# Reshaping a nanobody against a Macrococcus virulence factor

A methionine stands out from a helical face of the target, a virulence factor from Macrococcus, and the starting nanobody gathers its CDR2 side chains around it. Nonpolar and charged patches nearby meet the other loops and the framework.

Target sequence: MSNVEVCTATFEGIRAKEDEISTALKNAEAAKQSFNEAFKMTQELCNYIEGSSWEGEFKNKVVDILKTATTFQMMISPTMDEHVKAISELKGNLSEYDNLSITKKLKEVNL

Starting nanobody: EVQLVESGGGLVQAGGSLRLSCVASGITISDHIMAWYRQPPGNERDWVATILNDMTQYADSVKGRFTVSRDNAKNTLYLQMNSLEPEDTATYYCWDWWDRIWGQGTLVTVSS

This is the structural model for those sequences.
């Protein structure tokens, strides 16, 4: 493989990685959005139940389940934030590499 | 007696800020899931924010403008409300998930 062919293959590999990372970021952001919506629904359901005339042991069990769900959701929320941040930082680092003057010069040679 | 008492409400112009307090007595809230809810006039109570230890979650309508925090030494929950809008007008309630206790509420009125 010539030096030009190796350089071209390297740029194509970097471009493919950027596309994969951009897709992963979008998926991670969508997952975080869905998680936040579920959290909101849990809080709204708690409010509805506690504001209603419903009483009894079954209501208390449902509220305990919602309390448990809220605890679990609060515990995993920072992990989801860190995951989105990590992918976002990786995308930014890869974009900076793609924009380096050396990288731009190599791309210009291959055009 | 176990109770939550909200304070800090009042009349404020749009774009203004308020800090609400919720003082707990008869219980310790330091490791409890605590929340703020609000009830706009003529509407149902809506979730605003939840805190557990250092972890927080916010309704989309207040994210970036409101901050929930607590001072365990004072057994007090706070809601810092910035960039207030007329739509934020409501009675604000403190909620303790663990003990299932509501406060009596504090009225916030945001004028345009």
């Amino acid at each position: 493989m010539s030096n030009v062919e190796v350089c071209t293959a390297t740029f194509e590999g970097i471009r493919a990685k950027e596309d994969e990372i951009s897709t992963a970021l979008k998926n991670a952001e969508a997952a975080k959005q869905s998680f936040n919506e579920a959290f909101k629904m849990t809080q709204e359901l708690c409010n509805y139940i506690e504001g209603s005339s419903w009483e009894g042991e079954f209501k208390n069990k449902v509220v305990d389940i919602l309390k448990t769900a809220t605890t679990f959701q609060m515990m995993i929320s920072p992990t989801m934030d860190e995951h989105v941040k990590a992918i976002s930082e990786l995308k930014g680092n890869l974009s900076e590499y793609d924009n380096l003057s050396i990288t731009k010069k190599l791309k210009e040679v291959n055009l | 007696e176990v109770q939550l008492v909200e304070s800090g409400g009042g009349l404020v112009q749009a774009g203004g800020s308020l800090r609400l307090s919720c003082v707990a007595s008869g219980i310790t809230i330091s490791d409890h899931i605590m929340a703020w809810y609000r009830q706009p006039p003529g509407n149902e109570r809506d979730w605003v924010a939840t805190i557990l230890n250092d972890m927080t979650q916010y309704a989309d309508s207040v994210k970036g403008r409101f901050t929930v925090s607590r001072d365990n030494a004072k057994n007090t929950l706070y809601l810092q409300m910035n960039s207030l809008e007329p739509e934020d007008t409501a009675t604000y309630y403190c909620w303790d998930w663990w003990d299932r206790i509501w406060g009596q509420g504090t009225l916030v009125t945001v004028s345009s």

All structures and outcomes here are computed, and none has been checked by experiment. Residues are numbered sequentially along each chain, without an antibody numbering scheme. Every substitution is made in the binder, on the best design so far, called the template.

## 1. Met55Ile

With Met55Ile in CDR2, the mutant ranks far lower than the starting design. Methionine lies against the target's Met74, Met75 and Pro78, whereas the isoleucine version has no reliable placement. Branching next to the backbone may suit this loop poorly.

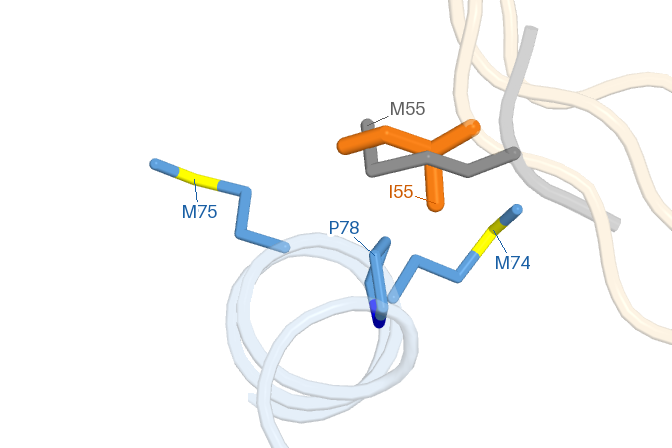
Met55Ile beside target Met74, Met75 and Pro78, with the old side chain gray, the new one orange and target residues blue. The close-ups each come from a single predicted structure, whose polar contacts are dashed; the description keeps to bonds found in a majority of the models.

## 2. Ile33Leu

Ile33Leu, in CDR1, outperforms the template in silico and is carried forward. Isoleucine touches target Thr70 and Thr71, while leucine keeps only Thr70. The binder's Trp97 also loses its hydrogen bond and packing with target Gln43. These losses do not explain the gain, though leucine's shape may fit more comfortably.

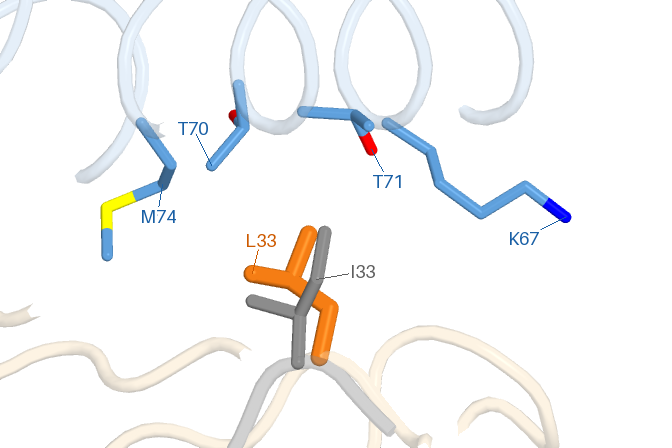
Ile33Leu with target Lys67, Thr70, Thr71 and Met74.

## 3. Gln57Tyr

The modelled interaction gets much weaker with Gln57Tyr in CDR2. Glutamine rests against target Phe39 and Met74 and hydrogen-bonds to Ser77. No convincing complex emerges with tyrosine, whose rigid ring probably cannot reproduce that pairing of a slim stem and a polar tip.

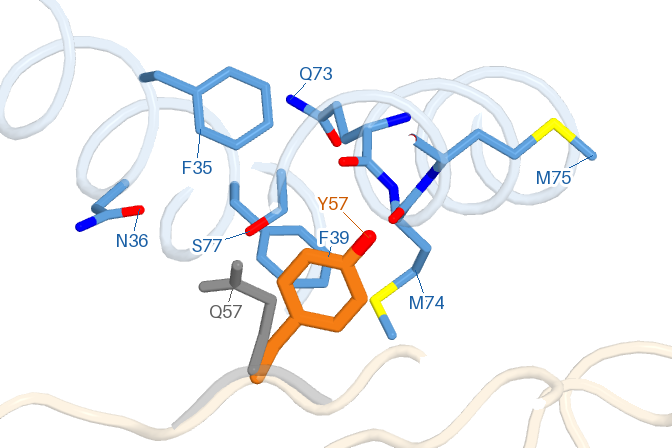
Gln57Tyr laid onto the earlier pose, near target Phe39, Met74 and Ser77.

## 4. Leu33Tyr

Leu33Tyr in CDR1 ranks far below the template. Leucine sits against target Thr70, but the tyrosine mutant cannot be placed with confidence. The space over this helix may be too tight for an aromatic ring.

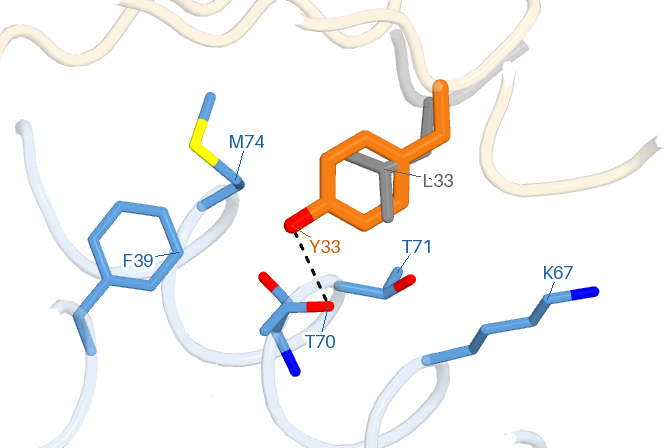
Leu33Tyr among target Phe39, Thr70, Thr71 and Met74.

## 5. Leu52Ile

The CDR2 substitution Leu52Ile underperforms badly in silico. Leucine contacts target Met74, and with its isomer the binding geometry becomes uncertain. Since size and hydrophobicity hardly change, the likely cause is the branch moving closer to the backbone.

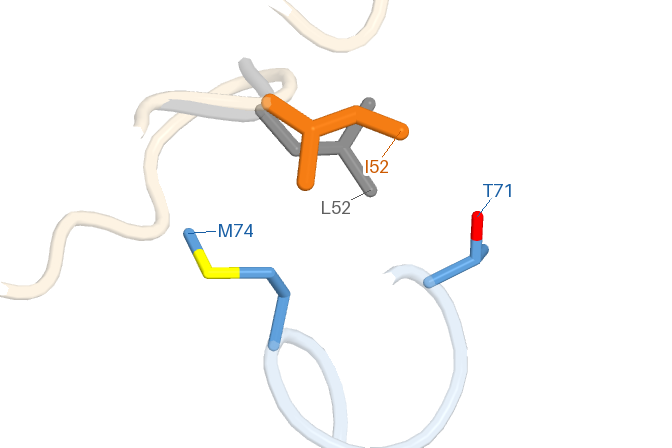
Leu52Ile superimposed on the earlier pose, with target Thr71 and Met74.

## 6. Trp95Ile

Trp95Ile, in CDR3, makes the modelled interaction far weaker. Tryptophan covers target Cys46 and Glu50, and the mutant finds no dependable position. Isoleucine is also hydrophobic, but presumably lacks the reach and flat surface of the indole ring.

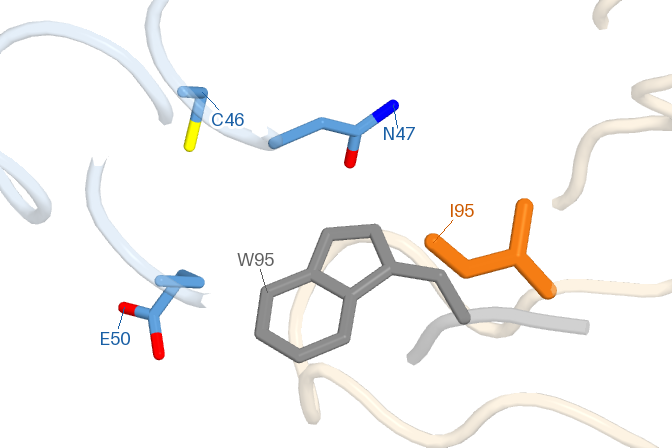
Trp95Ile next to target Cys46, Asn47 and Glu50.

## 7. Leu33Phe

Back in CDR1, Leu33Phe ranks much lower. Leucine's contact with target Thr70 gives way to an uncertain complex. Phenylalanine fares like tyrosine despite having no hydroxyl, which points to ring bulk as the shared problem.

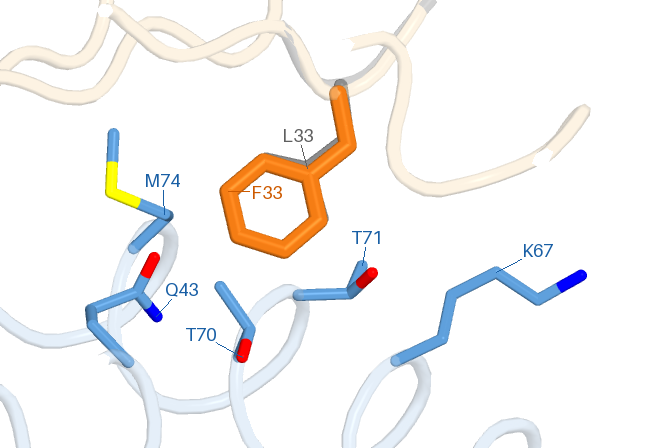
Leu33Phe laid onto the earlier pose, near target Gln43, Thr70 and Met74.

## 8. Trp98Asp

The modelled interaction gets stronger with Trp98Asp in CDR3, and this mutant, which also carries Leu33, becomes the template. Tryptophan merely leans on target Lys67, whereas aspartate forms a salt bridge with it. Complementing the lysine's charge appears more useful than covering it.

In the binder's framework, Arg45 gains a hydrogen bond to target Asn47, which may contribute. Binder Asp46 also comes near the like charge of target Glu44, a possible cost.

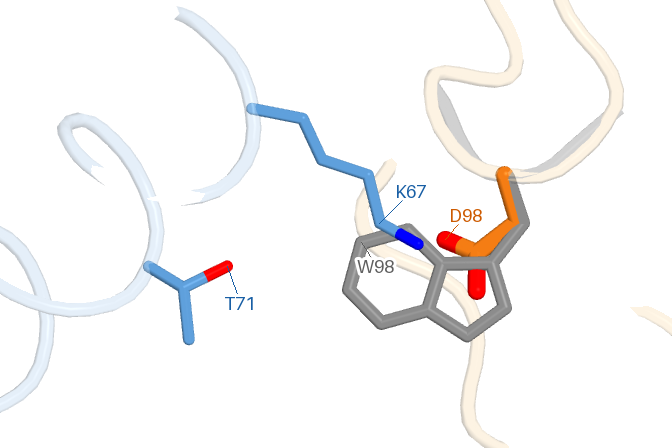
Trp98Asp with target Lys67 and Thr71.

## 9. Leu52Tyr

Leu52Tyr in CDR2 ranks about level with the template, so leucine stays. Tyrosine keeps the contact with target Met74 and reaches Thr71 too, without evident benefit. Tolerance of a ring supports the idea that isoleucine's difficulty here is its branching.

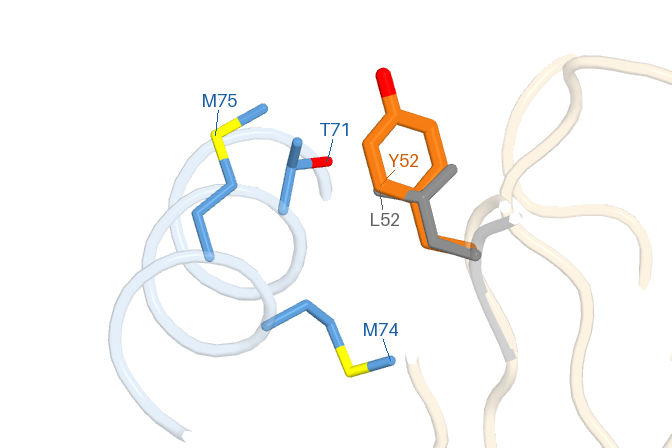
Leu52Tyr beside target Thr71, Met74 and Met75.

## 10. Leu33Asn

The CDR1 mutant Leu33Asn underperforms by a wide margin in silico. The nanobody adopts another pose, in which asparagine touches target Phe39 and hydrogen-bonds to Gln43, in place of leucine's contact with target Thr70. A polar amide seems a poor substitute for nonpolar packing, even at similar size.

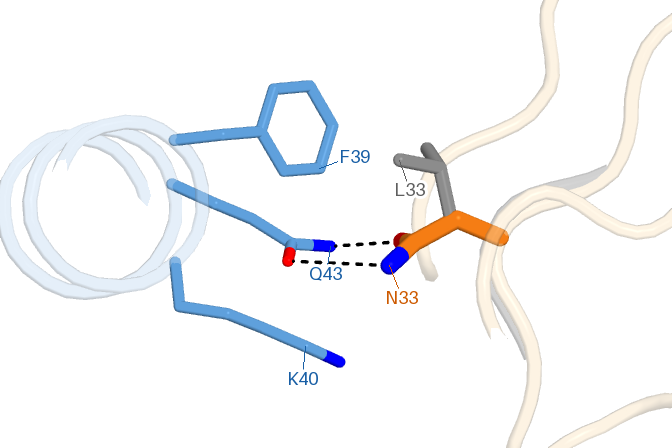
Leu33Asn near target Phe39, Lys40 and Gln43, with the old binder laid onto the new pose.

## 11. Gln57Leu

Gln57Leu in CDR2 ranks far lower. Glutamine's contacts with target Phe39, Met74 and Ser77 disappear, and leucine meets target Thr71 and Phe72 in a rearranged complex. Together with the tyrosine result, this suggests that the position needs a well-placed hydrogen-bonding group on a slender side chain.

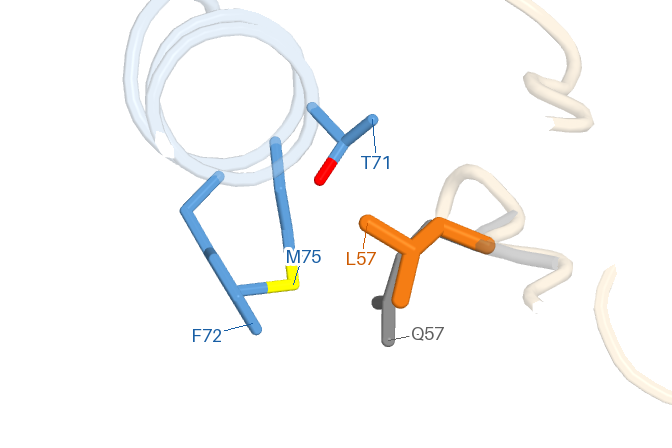
Gln57Leu near target Thr71, Phe72 and Met75, with the old binder superimposed on the new pose.

## 12. Ile51Val

The modelled interaction is essentially unchanged by Ile51Val in CDR2, and the substitution is not kept. Both side chains only graze target Met74, so removing a methyl group probably alters little at the interface.

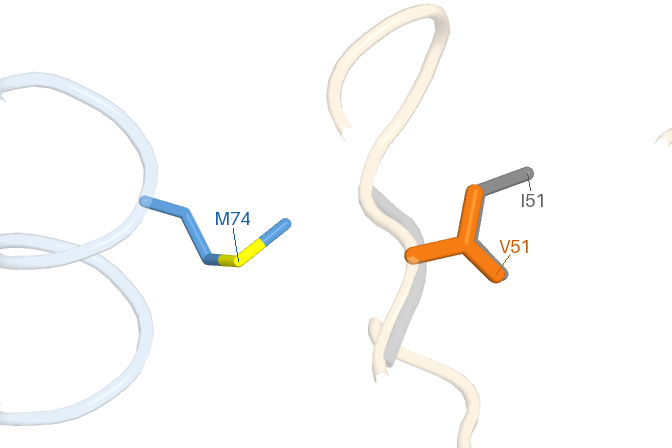
Ile51Val and target Met74.

## 13. Arg100Asn

With Arg100Asn in CDR3, the modelled interaction gets much weaker. Arginine forms a salt bridge with target Glu50, hydrogen-bonds to Asn60 and lies against Asn60 and Val63, despite the nearby positive charge of target Lys59. Asparagine only brushes target Gln43 in an altered pose. Lost charge and lost reach could both matter.

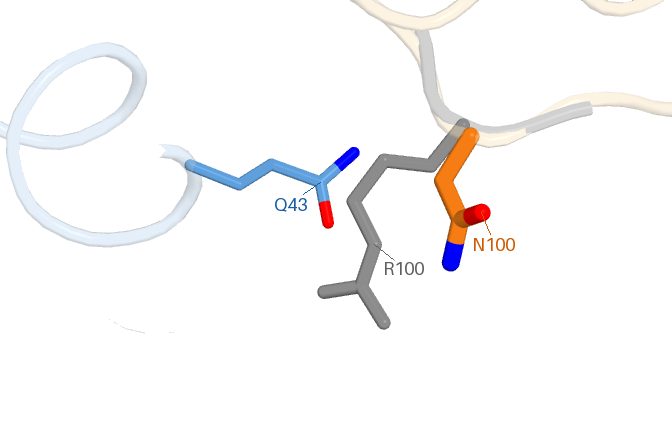
Arg100Asn by target Gln43, with the old binder laid onto the new pose.

## 14. Arg100Asp

Arg100Asp, at the same CDR3 position, ranks far below the template. No trustworthy arrangement replaces arginine's network of contacts. An acid could in principle pair with target Lys59, but aspartate is short and would probably be repelled by target Glu50.

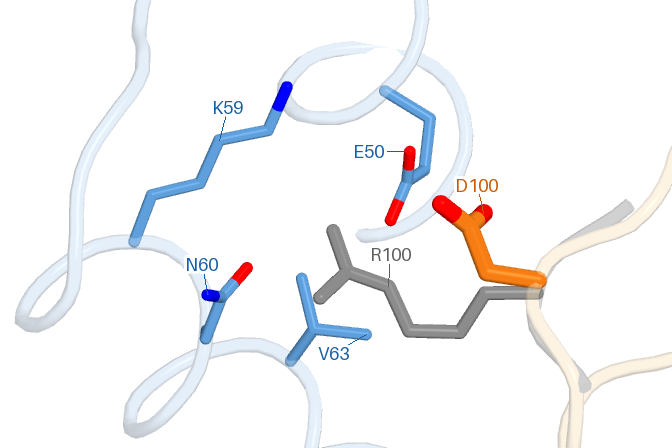
Arg100Asp laid onto the earlier pose, with target Glu50, Lys59, Asn60 and Val63.

## 15. Met55Ser

Met55Ser in CDR2 roughly matches the template in silico, and methionine is retained. Serine gives up target Met75 and Pro78 but still touches Met74 and hydrogen-bonds to its backbone. Binder Leu52 also picks up target Thr71. These gains may offset the lost packing, so a large hydrophobic residue seems optional here.

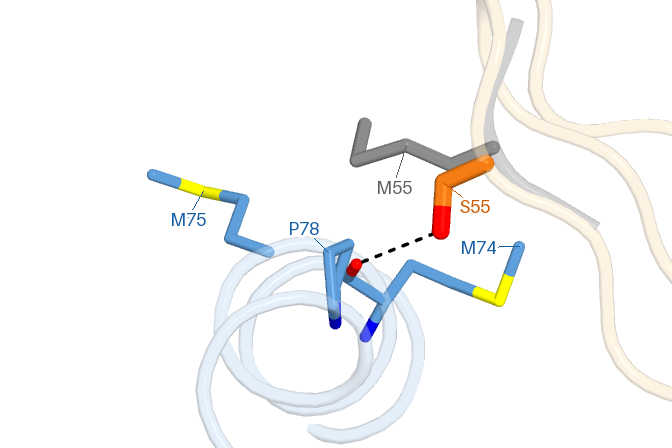
Met55Ser beside target Met74, Met75 and Pro78.

## 16. Thr50Tyr

The CDR2 substitution Thr50Tyr ranks much lower. Both residues contact target Phe39 and Met74, but tyrosine adds Thr70 and forfeits the hydrogen bond to target Gln43. The binder's Tyr37 also loses its hydrogen bond to the Gln43 backbone and its packing against target Gln43 and Asn47. The larger ring may wedge the framework away.

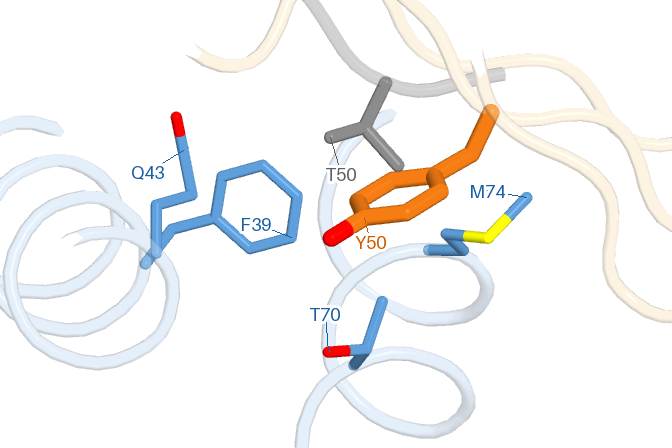
Thr50Tyr among target Phe39, Gln43, Thr70 and Met74.

## The resulting design

The best design carries Ile33Leu and Trp98Asp. It ranks far higher than the start, and its interface is predicted with moderate confidence.

Final nanobody: EVQLVESGGGLVQAGGSLRLSCVASGITISDHLMAWYRQPPGNERDWVATILNDMTQYADSVKGRFTVSRDNAKNTLYLQMNSLEPEDTATYYCWDWDDRIWGQGTLVTVSS

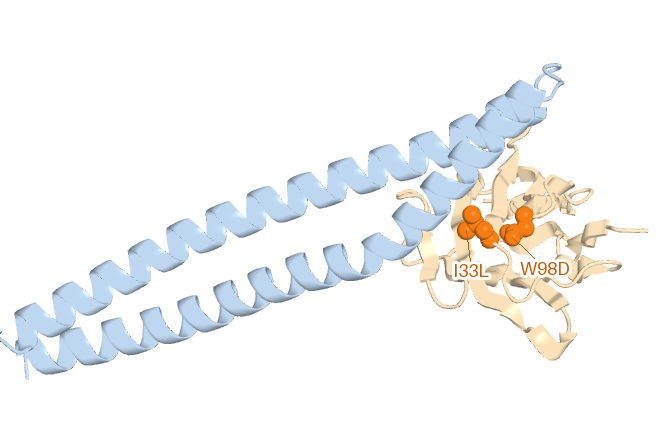
The final complex, with the target pale blue, the binder pale orange and the substituted side chains Leu33 and Asp98 as orange spheres.

## What this target wants from a binder

The predictions favor complementary charges in CDR3, with Asp98 facing target Lys67 and the long, positive Arg100 reaching target Glu50. Beside them, they favor the broad ring of Trp95. In CDR1, nonpolar, medium-sized Leu33 suits target Thr70 best among the residues tried.

Around target Phe39 and Met74, the preference is for side chains that both pack and hydrogen-bond, namely the binder's small Thr50 and slender Gln57. Binder Tyr37, Arg45, Trp47 and Trp97 also line the interface, though their preferences are untested. Valine at binder position 51, tyrosine at 52 and serine at 55 are each tolerated without clear gain.

The predictions disfavor aromatic rings or asparagine at binder position 33, tyrosine at 50, isoleucine at 52, 55 or 95, tyrosine or leucine at 57, and short neutral or acidic residues at 100.